Engineer: The target is a DoxX family membrane protein from Rothia: MGKLSNAALRLTAGALVLDAGVKKLGADEGTYAYLQQMAASGVPAVAKLDPKTFGKLISYSETVLGATLLTPFIPARLAGAGLTAFGANLMTMYFRNPDMHDGAFRPTQDGQQLANNIVILGAGLALLFSDKKK

The starting binder is a nanobody: QLQLVESGGGLVQAGGSMRLSCAASRNIYNYLVGWHRQAPGKQRELVAKILFKNPTYADSVKGRFTISRDNTKNTVYLQMNSLKVEDTAVYYCAAFDPDDDRDYWGQGTQVTVSS

Folding the sequences together gives this model.
Amino acid sequence: MGKLSNAALRLTAGALVLDAGVKKLGADEGTYAYLQQMAASGVPAVAKLDPKTFGKLISYSETVLGATLLTPFIPARLAGAGLTAFGANLMTMYFRNPDMHDGAFRPTQDGQQLANNIVILGAGLALLFSDKKK
Amino acid sequence: QLQLVESGGGLVQAGGSMRLSCAASRNIYNYLVGWHRQAPGKQRELVAKILFKNPTYADSVKGRFTISRDNTKNTVYLQMNSLKVEDTAVYYCAAFDPDDDRDYWGQGTQVTVSS
């Protein structure tokens, strides 16, 4: 994959992830509890954290990931690994929550926003497996 | 405005069972809905919560209490089994609206477990 393709993926995914992370930094504990409950459908262990701790962890992680994607001197493979992990976690939440899909893995109305993250996973994989050299 | 009305509380003997209901004035399926309780002289604590069909429980009630919902009736239930005297409290239904970042609370229902 060429350098222009990597730049396009990093700019678009990076802006979205950074915005999501920054918005969560300012969220209240009720919002963190909501996000934690959604995340627990994919990774039940996160329910053991208090909501504030969970919210801070995810907001910082997303902000750092977004900033990493937008920083050109960070290798595309490293940024891609982080984005892949982020996308995979979101798709795990999607598939493990039966209210998000119709049993044939097509999204419901409630699951559409989570399902859109398959594009984020694809971007992560593309960066992770991008051509080296040059 | 969303209104939450709890019902089903009362007096029950230890070891008994009781079901609380929280009726919402409109659809709250995408809200985080929970039951909280406050015993005399103690802080209010979370008992159980549910988002869509995914419930979470406090350790003190795990295995004894079950939260469930009937979306056709806009109602969330708390089935309480193997009740203990320490479960005596006022039980409150709460719903968090993720779009408005707003909590809604019911008036509460008394649950008293006699020994």

Where do they meet?

Analyst: Mainly along the target's helical stretch from Gly30 to Met38, with a second patch at its Asp99, Met100 and Asp110. All three nanobody CDR loops take part. Numbering is sequential along each chain and follows no antibody scheme. Every structure and binding change here is a computed prediction, with no laboratory measurement behind it.

Engineer: Call the best design at each point the parent. Does F96S, in CDR3, favour binding or disfavour it?

Analyst: It strongly disfavours predicted binding. Phe96 lies against the target's Gly30, Thr31 and Tyr34, and with serine the binder has no reliable placement. Glycine leaves an open patch on a helix, which a flat ring probably covers far better than a small hydroxyl can.

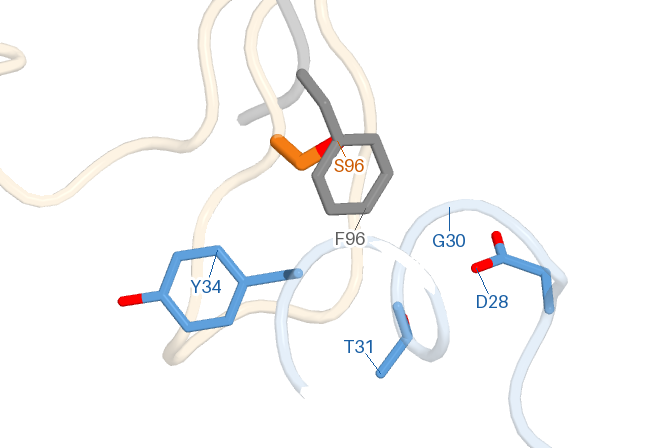
F96S beside target Gly30, Thr31 and Tyr34, with the old side chain gray, the new one orange and target residues blue. In every panel, a dashed line is a polar contact in that particular model; the text counts only contacts that most of the models share.

Engineer: Does P98Y, in the same loop, hurt or help?

Analyst: It helps, by the prediction, and this design becomes the parent. Proline touches only the target's Tyr34, while tyrosine also reaches its Thr31 and Leu35. The larger ring plausibly buries more of the helix surface.

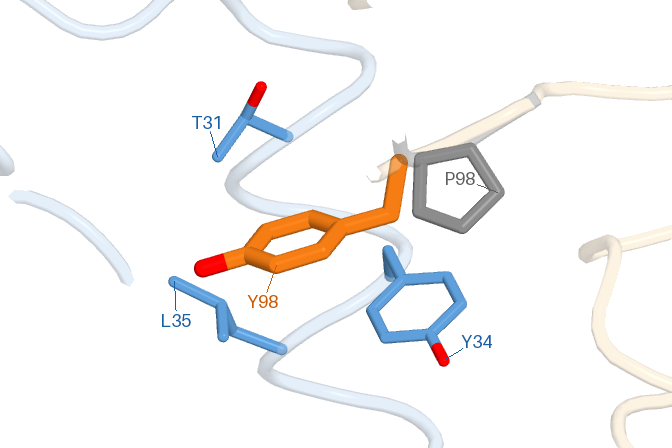
P98Y with target Thr31, Tyr34 and Leu35.

Engineer: Should I prioritize F96L when choosing which binders to make?

Analyst: No, expected binding falls sharply. The ring's contacts with target Gly30, Thr31 and Tyr34 give way to an uncertain binding mode. Leucine is hydrophobic but branched and smaller, so greasiness alone seems insufficient here.

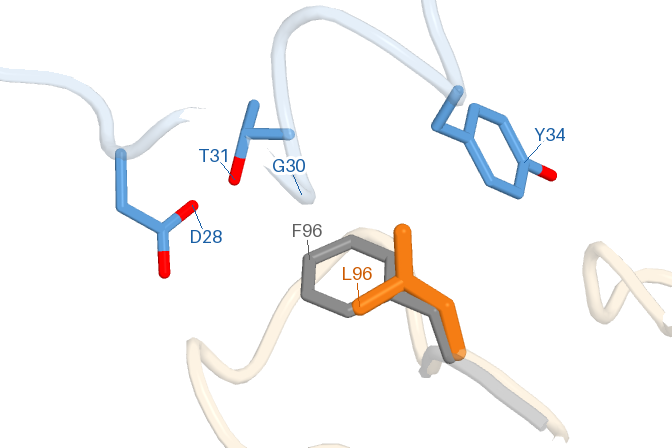
F96L with target Gly30, Thr31 and Tyr34.

Engineer: Does the D101I design bind more tightly than the parent?

Analyst: No, modelled binding is much weaker. Asp101 in CDR3 hydrogen-bonds to the target's Thr31, although it sits near the target's similarly negative Asp28. Isoleucine removes that repulsion but cannot make the bond, and no convincing complex emerges. The polar contact may be worth more than the repulsion costs.

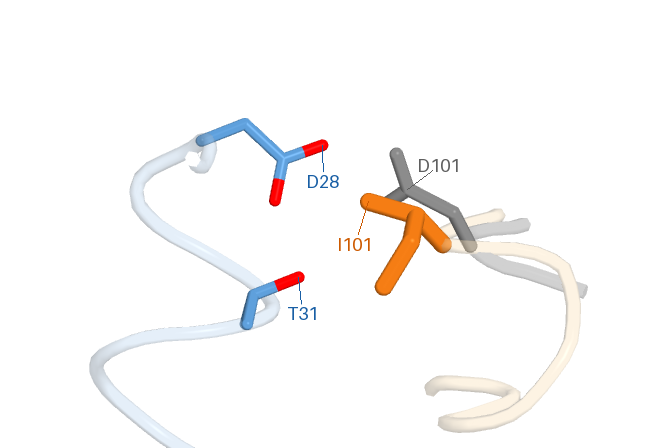
D101I laid onto the parent's pose, near target Asp28 and Thr31.

Engineer: Does L51K, in CDR2, weaken or strengthen the grip?

Analyst: It greatly weakens the predicted grip. Leu51 nestles among the target's Tyr34, Gln37 and Met38, whereas the lysine design finds no dependable position. Burying a charge among those uncharged side chains is probably costly.

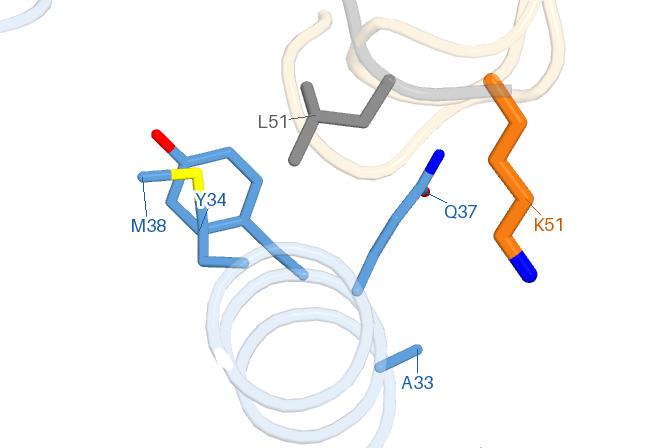
L51K with target Tyr34, Gln37 and Met38.

Engineer: Is F96H favourable or unfavourable?

Analyst: Very unfavourable in the prediction, leaving the docking unresolved. Histidine still offers a flat ring to target Gly30, Thr31 and Tyr34, but it is smaller and more polar than phenylalanine. Apparently a ring alone is not enough either.

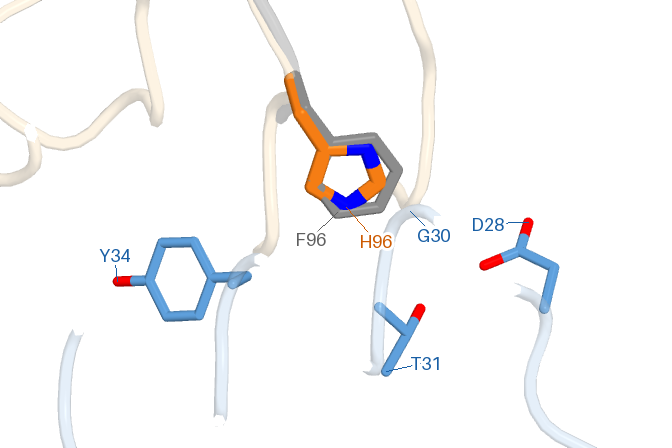
F96H laid onto the parent's pose, near target Gly30, Thr31 and Tyr34.

Engineer: Say whether N30M, in CDR1, hurts or helps.

Analyst: It hurts computed binding badly. The binder's Asn30 only grazes target Tyr34 in this parent, yet methionine leaves no trustworthy arrangement. The contacts don't explain so large a loss, though asparagine might support the loop's shape.

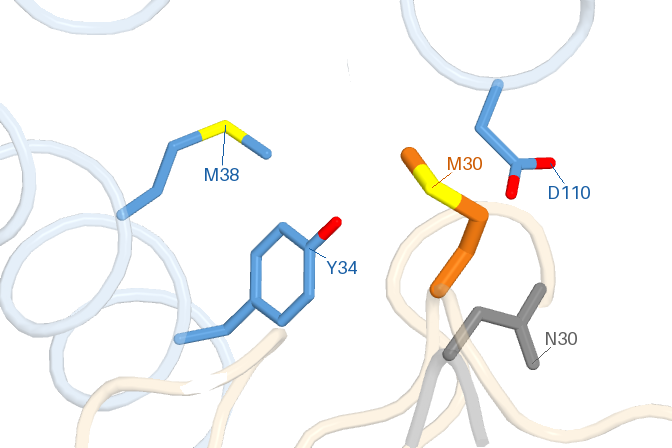
N30M with target Tyr34, Met38 and Asp110.

Engineer: Does K53S, in CDR2, deserve priority?

Analyst: Yes, predicted binding rises, and it joins P98Y in the parent. Lys53 merely rests against the target's Asp99, while serine hydrogen-bonds to it through both backbone and side chain. The binder's Tyr29 loses its packing against that aspartate, but the short hydroxyl's fit seems to outweigh this.

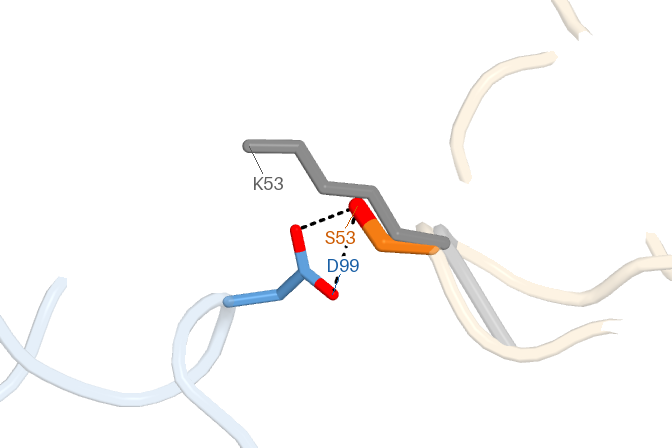
K53S with target Asp99.

Engineer: Does the K49L design hold the target more tightly than this parent?

Analyst: No, modelled binding is essentially unchanged, so Lys49 stays. This CDR2 lysine leans on the target's Gln37, which leucine hardly reaches. That contact appears to contribute little.

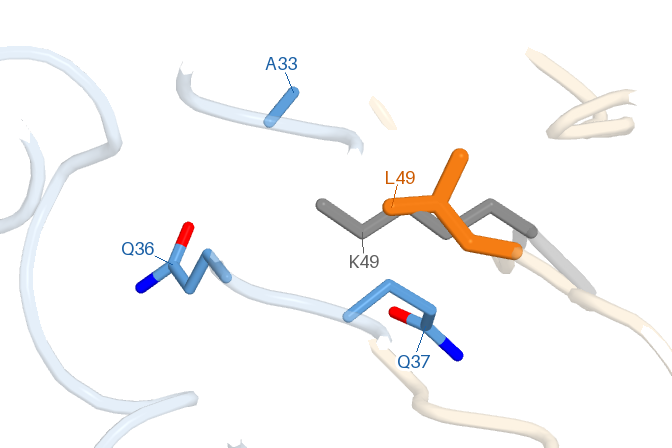
K49L with target Ala33, Gln36 and Gln37.

Engineer: Does L32I, in CDR1, loosen or tighten the grip?

Analyst: It is predicted to loosen it severely. Leu32 fits against the target's Ala33, Tyr34 and Gln37, but with isoleucine the binder cannot be placed with confidence. The two are isomers, so shape is the likely cause: isoleucine branches right beside the backbone.

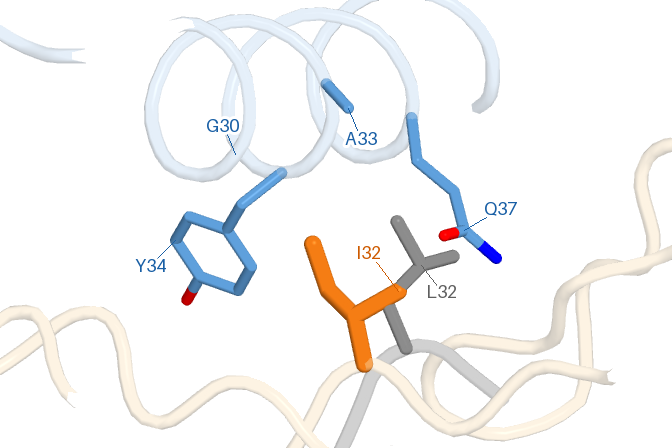
L32I with target Ala33, Tyr34 and Gln37.

Engineer: Does F96T favour binding or disfavour it?

Analyst: It heavily disfavours computed binding, and no clear interface remains. Threonine is short and polar, and presumably cannot span target Gly30, Thr31 and Tyr34 as the phenyl ring does.

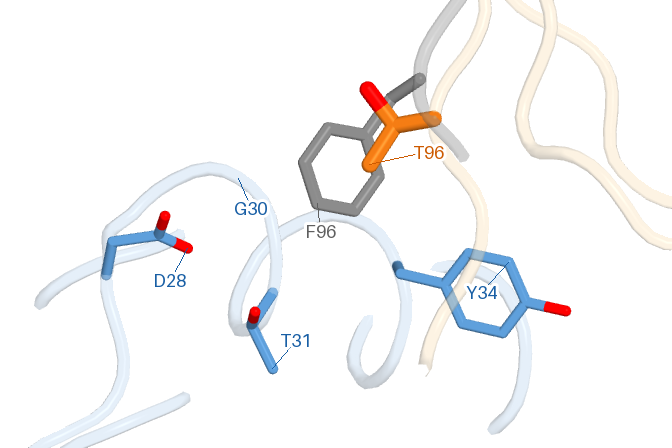
F96T with target Gly30, Thr31 and Tyr34.

Engineer: Does L32S help or hurt?

Analyst: It hurts predicted binding a great deal, and the binder's position becomes doubtful. Serine lacks the nonpolar bulk that leucine sets against target Ala33, Tyr34 and Gln37. Together with L32I, this suggests that both bulk and shape matter.

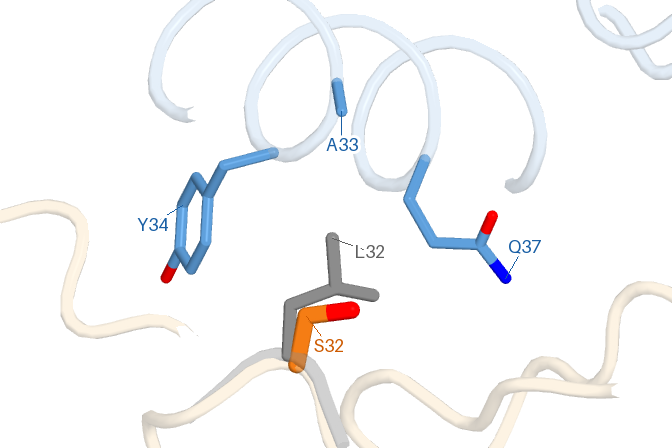
L32S laid onto the parent's pose, near target Ala33, Tyr34 and Gln37.

Engineer: Should I prioritize F96N?

Analyst: No, deprioritize it; expected binding drops steeply, with no credible docking. Asparagine's amide is planar, but small and polar. Like serine, leucine, histidine and threonine, it lacks the broad hydrophobic face that seems to suit target Gly30, Thr31 and Tyr34.

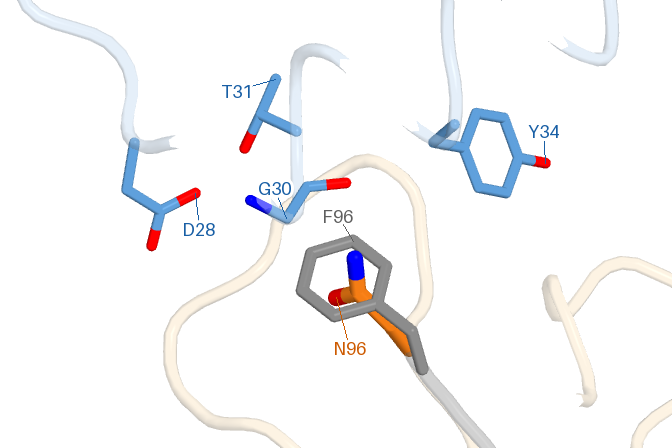
F96N with target Gly30, Thr31 and Tyr34.

Engineer: With Y29V in CDR1, is binding tighter than the parent's?

Analyst: No, it is predicted to be about the same, and the parent stands. Tyr29 hydrogen-bonds to the target's Asp99, while valine makes no lasting contact. The binder's Asn30 gains a backbone hydrogen bond to target Tyr34, which may offset the loss.

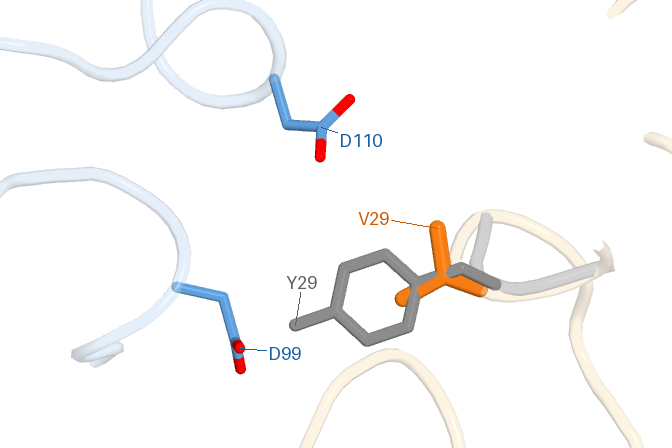
Y29V with target Asp99 and Asp110.

Engineer: Does Y29K weaken or strengthen the grip?

Analyst: It strengthens the modelled grip and is carried forward. Lysine trades the hydrogen bond to target Asp99 for a salt bridge with target Asp110, and the binder's Asn30 again gains its backbone bond to target Tyr34. Valine brings that bond too without improving, so the charge pair is the likelier source of the gain.

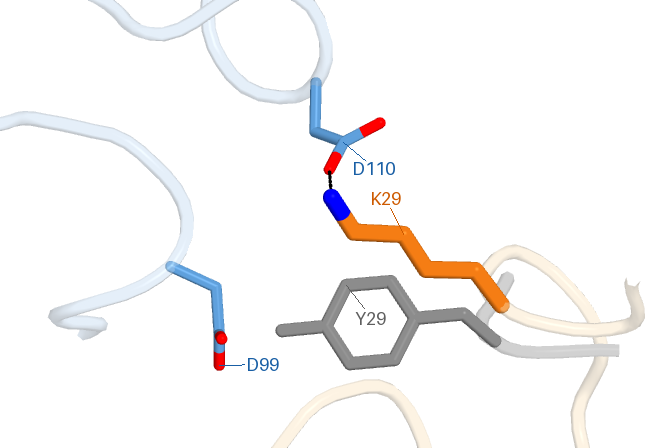
Y29K with target Asp99 and Asp110.

Engineer: Does T56N, in CDR2, favour binding or disfavour it?

Analyst: Neither, it seems from the prediction, so Thr56 stays. Threonine hydrogen-bonds to the target's Gln37, while asparagine only brushes that residue and target Ala47. The bond looks dispensable, perhaps because several other binder residues also engage that glutamine.

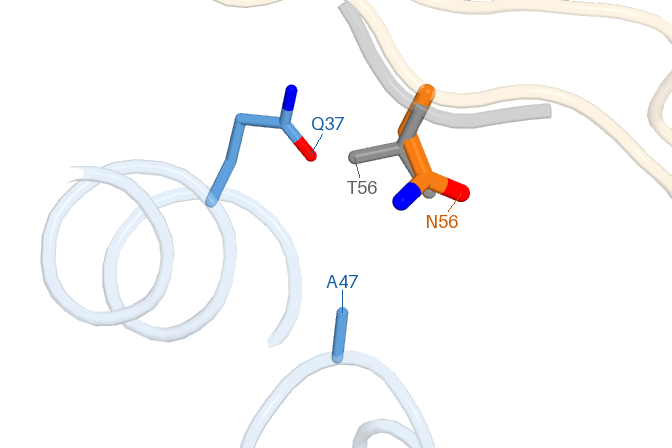
T56N with target Gln37 and Ala47.

Engineer: Which design ranks highest overall?

Analyst: The one combining Y29K, K53S and P98Y. Its predicted binding is far better than the starting design's, though confidence in the interface is moderate. Its sequence is: QLQLVESGGGLVQAGGSMRLSCAASRNIKNYLVGWHRQAPGKQRELVAKILFSNPTYADSVKGRFTISRDNTKNTVYLQMNSLKVEDTAVYYCAAFDYDDDRDYWGQGTQVTVSS

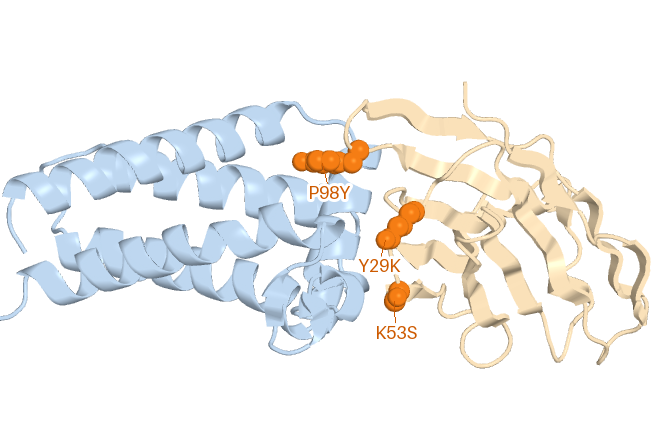
The final complex, with the target pale blue, the binder pale orange and the Y29K, K53S and P98Y side chains as orange spheres.

Engineer: What does this target want from a binder?

Analyst: The predictions favour closely fitted, largely nonpolar side chains around the target's Tyr34: leucines at binder positions 32 and 51, phenylalanine at 96 and tyrosine at 98. At the acidic patch, they favour a short hydrogen-bond donor, Ser53, for target Asp99 and a positive charge, Lys29, for target Asp110. They also favour keeping the binder's Asn30 and Asp101, the latter bonded to target Thr31.

The binder's Phe52 and Asn54 make contacts too, but no substitution tests them, while positions 49 and 56 each tolerate the one alternative tried. The changes to avoid, on these predictions, are a smaller or more polar side chain at 96, altered branching or lost bulk at 32, a positive charge at 51, and hydrophobic replacements such as methionine at 30 or isoleucine at 101.